# Substitutions in a minibinder against a Limosilactobacillus tail assembly chaperone

The target is a tail assembly chaperone from Limosilactobacillus, or possibly one domain of it.

Target sequence: MMELTVNNKELQLKFNFSSLSLWEEKILDSEGNKQDDAEMFDAIFTGLVQKSPRMLVNIINGGLAYLKNDKPSYSEVFDAVSELMGSEGVDKLAQDLMAELTANGFFKGSMKQWINSIKRQIKGYDKFFKELKKPAKSATPEEKKNYQQMVRRYQLLKDQSKPLLDEFDKMLKDTETTL

Starting binder sequence: MRVRRFIRELRRRAGRRTSLSELERYRRRARRELGEAYEEGDDEAFLELMDALLDFIEAYARQ

Folding the sequences together gives this model.
């Protein structure tokens, strides 16, 4: 059970539909528009795995939404989370949030859907890379160059997603979380 | 149908200035569309989207 001390009060975090409602309202795109839930969860879970300080504050802010009129302001939450990061470190905080989020079946399911989309993307890249024919020894320099360019392009795409999957898997192991 | 409309949008956008936030939004949407194309076995759409996404990323890097 995670707690946050705000204004000398210990507040328990609870991740529920109040959290979802607040995130839908506050986690906006770069233009200030609401995102669909898939895009919102992509931002949340990417930020969690990458240990983005701003996203960790946003996640925790949603964990206090159940307090309604007694909820601290965003600024107060920001300051409290900043102190917590300084005292416990960002890695510990992200791990604890992973455990709290996966304790709720809806957020666990959303996280599973999110990571599965990344896995499918990588599987697709790997499938088409394996189908790429390596040039023969007698191939022209141009044919060899074109193959090397395709390999570089494939690697570029995988580098956009594979590290995120690797960090997610490490975080699951470190928190002993089963999806 | 939806994936092919998205591919056309990416190709059109590759010639325009793009913010980092827009790049991240397009990458997220592409992730979703690639996953669906893979799930449906639509290899042609998967490859075409992959190519469009790479061209878009490379254009962003050059701007």
């Amino acid at each position: 059970m995670m707690e946050l001390t705000v204004n000398n009060k210990e507040l328990q975090l609870k991740f529920n539909f109040s959290s979802l409602s607040l995130w839908e309202e506050k986690i906006l795109d770069s233009e200030g528009n609401k995102q669909d839930d898939a895009e919102m969860f992509d931002a949340i879970f990417t930020g969690l795995v990458q240990k983005s300080p701003r996203m960790l504050v946003n996640i925790i802010n949603g964990g206090l939404a159940y307090l309604k009129n007694d909820k601290p302001s965003y600024s107060e939450v920001f300051d409290a989370v900043s102190e917590l990061m300084g005292s416990e470190g960002v890695d510990k905080l992200a791990q604890d949030l992973m455990a709290e989020l996966t304790a709720n079946g809806f957020f666990k399911g959303s996280m599973k859907q999110w990571i599965n989309s990344i896995k499918r993307q990588i599987k697709g890249y790997d499938k088409f890379f394996k189908e790429l024919k390596k040039p023969a020894k007698s191939a022209t320099p141009e044919e060899k160059k074109n193959y090397q360019q395709m390999v570089r392009r494939y690697q570029l795409l995988k580098d956009q997603s594979k590290p995120l999957l690797d960090e997610f898997d490490k975080m699951l192991k470190d928190t002993e979380t089963t999806l | 149908m939806r994936v092919r409309r998205f591919i056309r949008e990416l190709r059109r956008r590759a010639g325009r200035r793009t913010s980092l936030s827009e790049l991240e939004r397009y990458r997220r949407r592409a992730r979703r569309e690639l996953g669906e194309a893979y799930e449906e076995g639509d290899d042609e759409a998967f490859l075409e989207l992959m190519d469009a996404l790479l061209d878009f990323i490379e254009a962003y890097a050059r701007q």

All structures and all gains or losses in binding described here come from computation, and none has been checked by experiment.

## Alanine in place of Gly35

With alanine in place of the binder's Gly35, the candidate scores above the starting design. The start has no reliable placement on the target, whereas this candidate docks with Ala35, in its second helix, resting against target Ser117. Alanine probably both steadies the helix and supplies a small packing surface that glycine lacks. This candidate becomes the reference, the design on which further substitutions are made and against which they are compared.

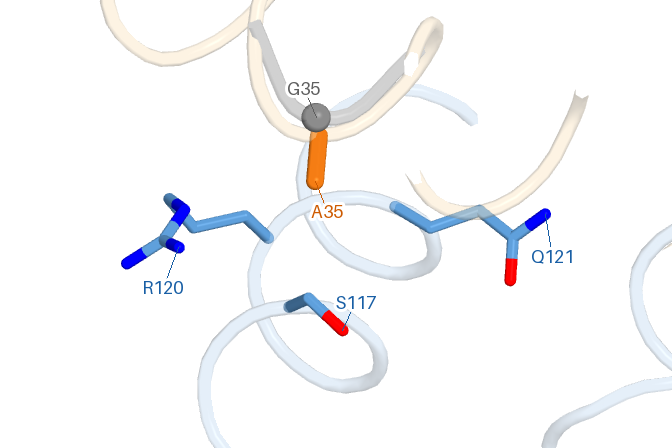
Alanine in place of binder Gly35 near target Ser117, Arg120 and Gln121, with the old side chain gray, the new one orange and target residues blue. Dashes in these pictures mark polar contacts in a single prediction; the text counts only contacts that most of the models share.

## Tryptophan in place of Ala35

Tryptophan in place of the binder's Ala35 sends computed binding sharply down. The alanine fits against target Ser117, but with tryptophan the complex has no dependable arrangement. The large, rigid indole probably cannot be accommodated so close to the target helix. Ala35 stays.

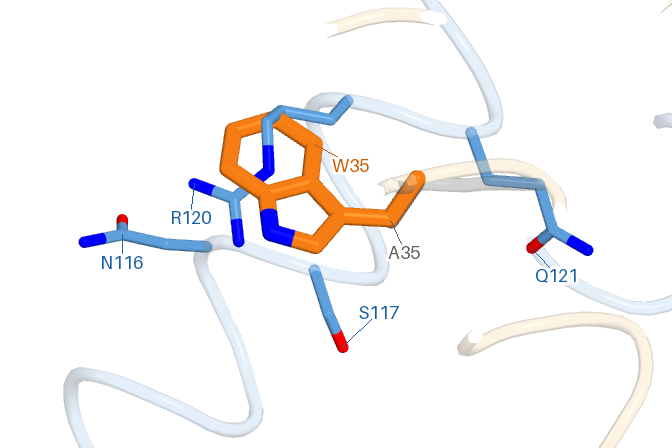
Tryptophan in place of binder Ala35, overlaid on the earlier pose beside target Asn116, Ser117, Arg120 and Gln121.

## Isoleucine in place of Leu34, aspartate in place of Glu58

The candidate with isoleucine in place of Leu34 and aspartate in place of Glu58 is strongly disfavored by the calculation. In the reference, binder Leu34 lies against target Gln121 and Tyr125, while Glu58, in the third helix, forms a salt bridge with target Arg153. The candidate has no clear docking position. Isoleucine branches closer to the backbone and aspartate has a shorter reach, so either could be responsible. Neither is kept.

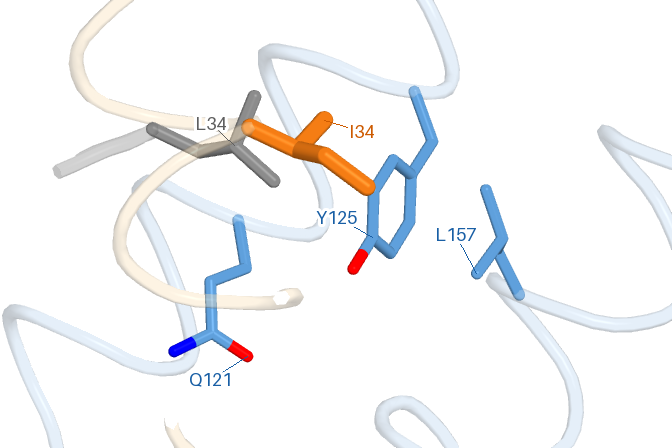
Isoleucine in place of binder Leu34, with target Gln121, Tyr125 and Leu157.

## Glutamate in place of Arg31, glycine in place of Ala35

Putting glutamate in place of Arg31 and glycine in place of Ala35 gives a candidate that scores far below the reference. Binder Arg31 normally pairs with target Asp42 and leans on Ile118 and Gln121, and Ala35 meets target Ser117. The candidate cannot be placed with confidence. Glutamate would be expected to repel Asp42, but the starting design also has glycine at 35 and is just as unplaceable, so the charge reversal cannot be singled out. The reference stands.

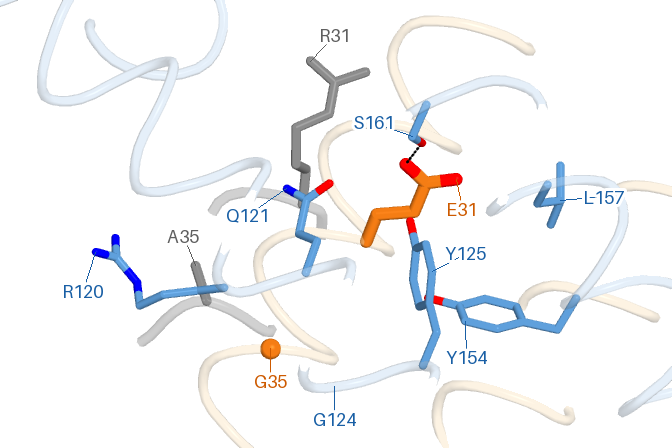
Glutamate in place of binder Arg31 and glycine in place of Ala35, with target residues including Arg120, Gln121, Tyr125 and Leu157.

## Arginine in place of Ser21

Arginine in place of the binder's Ser21 leaves computed binding about level. Both side chains touch Ser30 in a target loop, and elsewhere binder Arg32 gains a salt bridge to target Asp42. The added pairing brings no clear benefit, and position 21 seems to have room for a long, charged residue. The serine is retained.

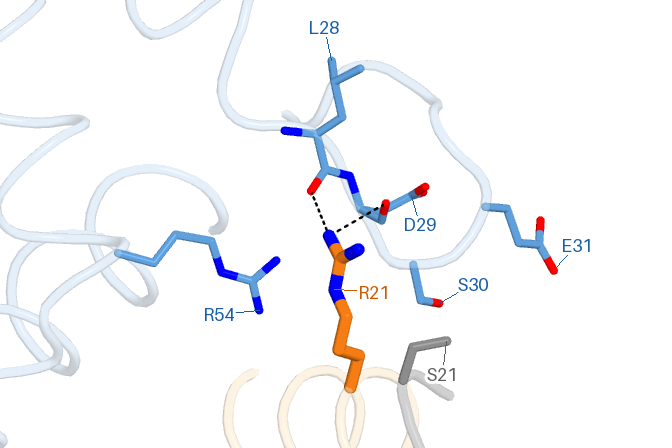
Arginine in place of binder Ser21, with target Leu28, Asp29, Ser30, Glu31 and Arg54.

## Glutamate in place of Ala35

With glutamate in place of the binder's Ala35, the candidate is expected to be a much weaker binder. The contact with target Ser117 gives way to an uncertain placement of the whole binder. Target Arg120 is nearby and might look like a partner for an acid, but the cost of confining a carboxylate against this helix may outweigh any attraction. Alanine remains.

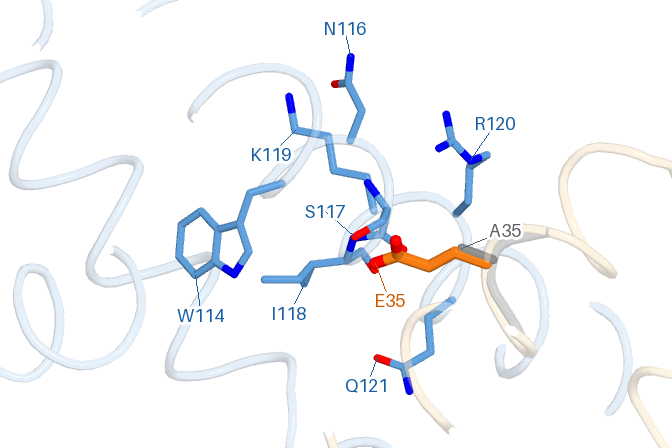
Glutamate in place of binder Ala35, overlaid on the earlier pose near target Trp114, Ser117, Arg120 and Gln121.

## Proline in place of Glu24

Proline in place of the binder's Glu24 scores far below the reference. Glu24 has no lasting contact with the target, yet the candidate loses its defined binding position. The likely cause lies in the backbone: proline lacks the amide hydrogen that a helix needs and may distort the second helix, which carries much of the interface. It is discarded.

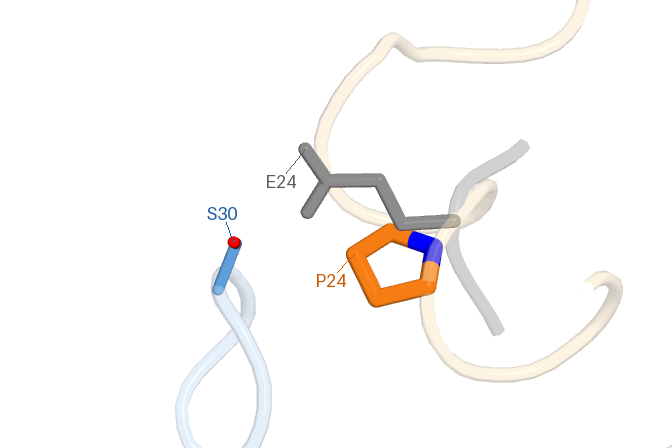
Proline in place of binder Glu24, overlaid on the earlier pose near target Ser30.

## Aspartate in place of Glu22, arginine in place of Leu34

When aspartate stands in place of Glu22 and arginine in place of Leu34, computed binding falls steeply. In the reference, binder Glu22 sits near the like charge of target Glu31, and Leu34 rests on target Gln121 and Tyr125. No convincing complex emerges for the pair. Aspartate preserves the charge, whereas arginine puts a charged group into a packing site and is the likelier cause, though the two are not separated here. Both are dropped.

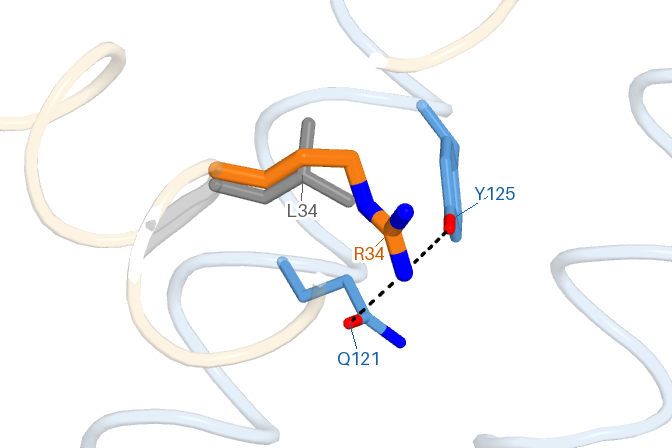
Arginine in place of binder Leu34, with target Gln121 and Tyr125.

## Phenylalanine in place of Leu34, asparagine in place of Asp51

Phenylalanine in place of Leu34, together with asparagine in place of Asp51, is strongly favored by the calculation. Binder Phe34 meets the same target residues as the leucine, Gln121 and Tyr125, and its flat ring may cover them better. In the third helix, Asp51 only grazes target Arg153, while Asn51 lightly touches Met150, Arg153 and Tyr154, where a neutral amide may sit more easily than an acid.

Packing also spreads: binder Arg29 reaches target Glu39, binder Ala35 reaches target Arg120, and binder Phe46 reaches target Gln121. The credit cannot be divided between the substitutions, and both pass into the new reference.

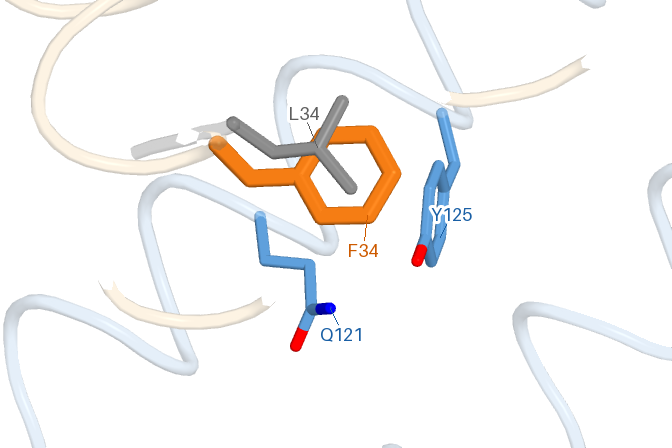
Phenylalanine in place of binder Leu34, with target Gln121 and Tyr125.

## Glutamine in place of Arg27

With glutamine in place of the binder's Arg27, computed binding goes down. Both residues hydrogen-bond to target Gln160, so that contact does not explain the result. Arginine's greater reach or its positive charge may matter. Arg27 is kept.

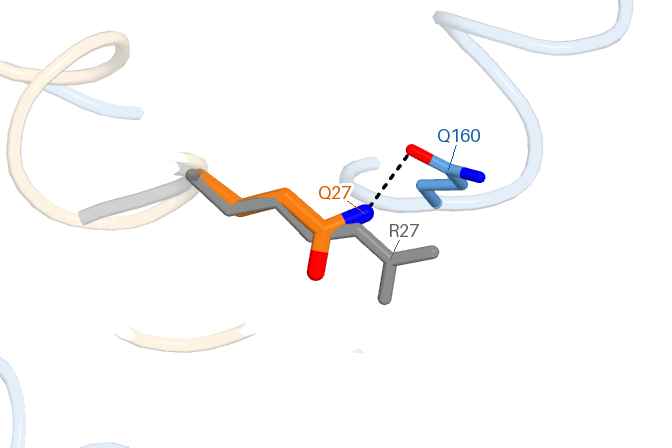
Glutamine in place of binder Arg27, with target Gln160.

## Tryptophan in place of Tyr38, lysine in place of Leu54

The combination of tryptophan in place of Tyr38 and lysine in place of Leu54 is expected to bind far more weakly. In the reference, binder Tyr38 lies over target Arg120, Lys123 and Gly124, and binder Leu54 sits against target Arg153, Leu156 and Leu157. The candidate finds no settled position. A wider ring could crowd the first site, and lysine brings a positive charge close to an arginine and nonpolar leucines at the second. Either might be enough, and neither is carried forward.

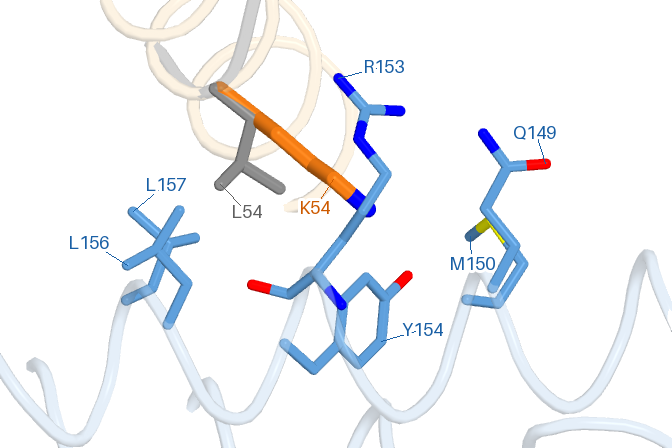
Lysine in place of binder Leu54, overlaid on the earlier pose near target Met150, Arg153, Leu156 and Leu157.

## Tryptophan in place of Ile57

Tryptophan in place of the binder's Ile57 is disfavored by the calculation. The isoleucine, in the third helix, just brushes target Leu157, and the tryptophan holds no consistent contact with the target at all. Extra bulk evidently adds no packing here, perhaps because the ring cannot fit between the helices. The reference keeps Ile57.

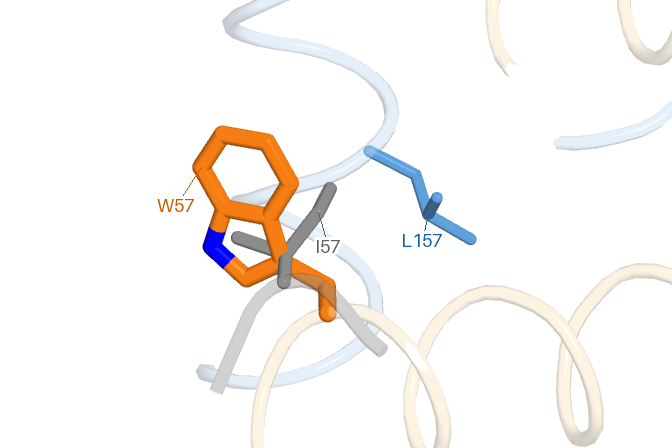
Tryptophan in place of binder Ile57, with target Leu157.

## Alanine in place of Leu54

With alanine in place of the binder's Leu54, the candidate scores far above the reference. Leucine touches target Arg153, Leu156 and Leu157, and alanine retains only Arg153. However, binder Ile57 now packs against target Leu156 and Gln160. A plausible reading is that leucine props the third helix away from the target and that the smaller side chain lets it settle. Contacts lost at one position can thus be repaid by a neighbor. This candidate becomes the reference.

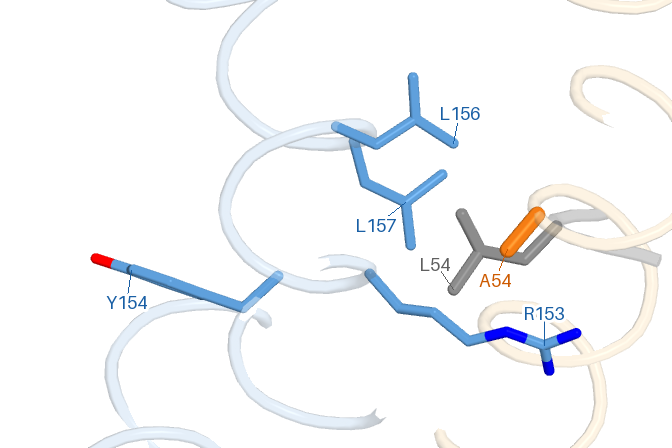
Alanine in place of binder Leu54, with target Arg153, Tyr154, Leu156 and Leu157.

## Histidine in place of Arg31, glutamine in place of Ala35

Histidine in place of Arg31 and glutamine in place of Ala35 together lower computed binding. Binder His31 keeps the packing on target Ile118 and Gln121, adds Ser117, and hydrogen-bonds to Ser117 and Gln121, but it gives up the salt bridge to Asp42. Binder Gln35 still rests on target Ser117 and hydrogen-bonds to its backbone and to Arg120, so a longer neutral residue can fit here, at least alongside histidine.

Elsewhere, binder Arg27 leaves target Gln160 for a salt bridge with Asp42, binder Arg25 loses its pairing with target Glu39, and binder Asn51 gains packing on target Arg153. The new hydrogen bonds apparently do not pay for this rearrangement, although neither substitution can be blamed alone. Both are set aside.

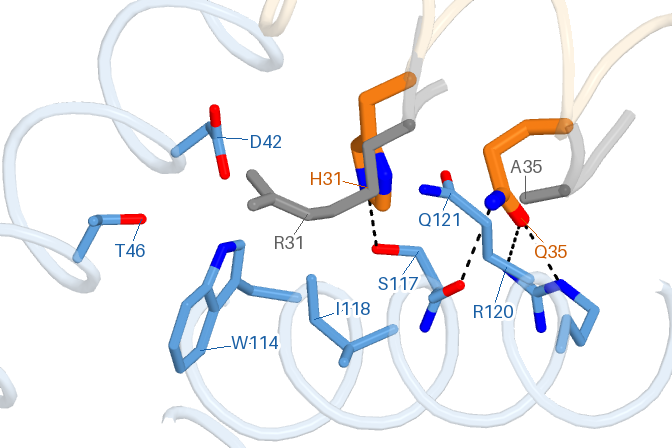
Histidine in place of binder Arg31 and glutamine in place of Ala35, with target residues including Asp42, Ser117, Ile118, Arg120 and Gln121.

## Aspartate in place of Glu22, phenylalanine in place of Met50

The candidate with aspartate in place of Glu22 and phenylalanine in place of Met50 scores about the same as the reference. Binder Asp22 turns a faint contact with target Ser30 into a hydrogen bond. Phe50, in the third helix, keeps methionine's contacts with target Tyr125 and Leu157 but trades Phe128 for Met150, Arg153 and Tyr154. Meanwhile, binder Phe46 loses target Gln121 and binder Ile57 loses target Gln160, so gains and losses may cancel.

The reference is unchanged. That Asp22 is tolerated here adds to the suspicion that Arg34 caused the earlier drop.

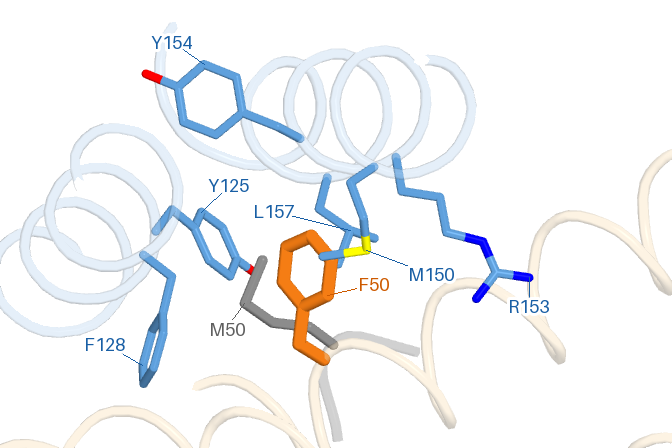
Phenylalanine in place of binder Met50, with target Tyr125, Phe128, Met150, Arg153, Tyr154 and Leu157.

## Lysine in place of Arg31

Lysine in place of the binder's Arg31 is expected to make a much weaker binder. It preserves the salt bridge with target Asp42 but loses the packing on Ile118 and Gln121. Binder Arg25 also lets go of target Asp29 and Glu39, and binder Arg27 no longer packs on target Gln160. New contacts from binder Ser21, Arg28 and Asn51, to target Ser30, Asp42 and Arg153 respectively, do not compensate.

Lysine keeps the charge without the packing, and histidine keeps the packing without the salt bridge. Arginine's long chain and flat, charged tip appear to supply both, and it stays.

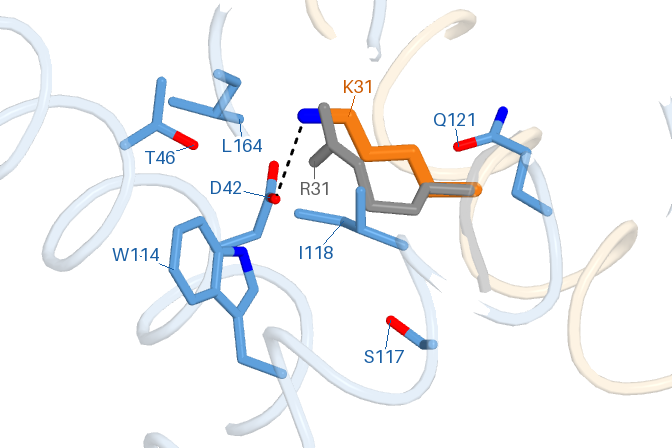
Lysine in place of binder Arg31, with target residues including Asp42, Ile118 and Gln121.

## Tryptophan in place of Phe34

With tryptophan in place of the binder's Phe34, computed binding drops sharply. Phenylalanine sits against target Gln121 and Tyr125, whereas the tryptophan candidate has no trustworthy bound arrangement. Since leucine and phenylalanine both fit, the fused rings probably exceed the available space. Phe34 is retained.

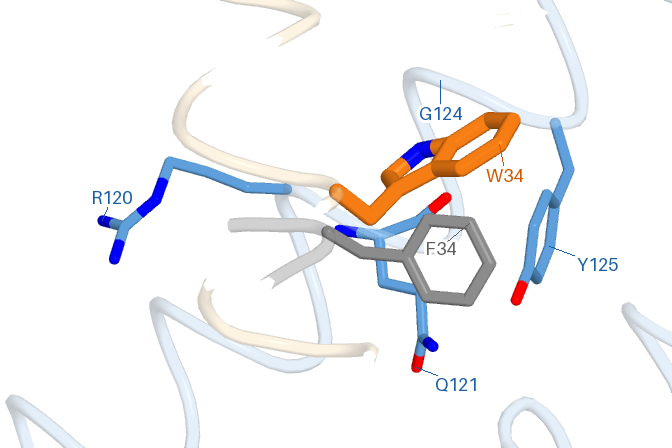
Tryptophan in place of binder Phe34, with target Arg120, Gln121, Gly124 and Tyr125.

## The best design and what the predictions favor

The best design carries phenylalanine in place of Leu34, alanine in place of Gly35, asparagine in place of Asp51 and alanine in place of Leu54. It scores far above the start and has a confidently predicted interface.

Final binder sequence: MRVRRFIRELRRRAGRRTSLSELERYRRRARREFAEAYEEGDDEAFLELMNALADFIEAYARQ

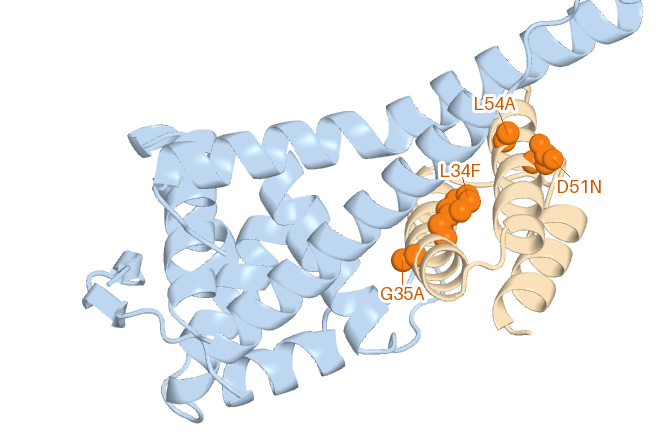
The whole final complex, with the target pale blue, the binder pale orange and side chains that differ from the start as orange spheres.

The predictions favor a nonpolar center of carefully sized residues. Binder Phe34, Tyr38, Phe46, Leu47 and Met50 cover the target helix from Arg120 to Phe128, while binder Met50, Leu53 and Ile57 engage target Leu156, Leu157 and Gln160 between them. Alanine is the preferred residue among those tried at binder position 35, facing target Ser117 and Arg120, and at position 54, facing target Arg153.

Around this center, the modelled interface relies on complementary charge. Binder Arg25, Arg29 and Arg32 pair with the acidic patch of target Asp29, Asp36 and Glu39. Arginine is favored at binder position 31, where it both pairs with target Asp42 and packs, and at 27, beside target Gln160. Binder Glu39 and Asp43 meet target Arg120 and Lys127, respectively, and binder Asp55 and Glu58 pair with target Arg153, to which binder Asn51 hydrogen-bonds. Most of these pairings are not tested individually.

The calculations argue against tryptophan at binder positions 34, 35 and 57, glycine or glutamate at 35, lysine at 31, glutamine at 27 and proline within the second helix. Positions 21, 22 and 50 appear more forgiving. Overall, they favor side chains that let both binder helices lie close to the target over those that merely add bulk or hydrogen bonds.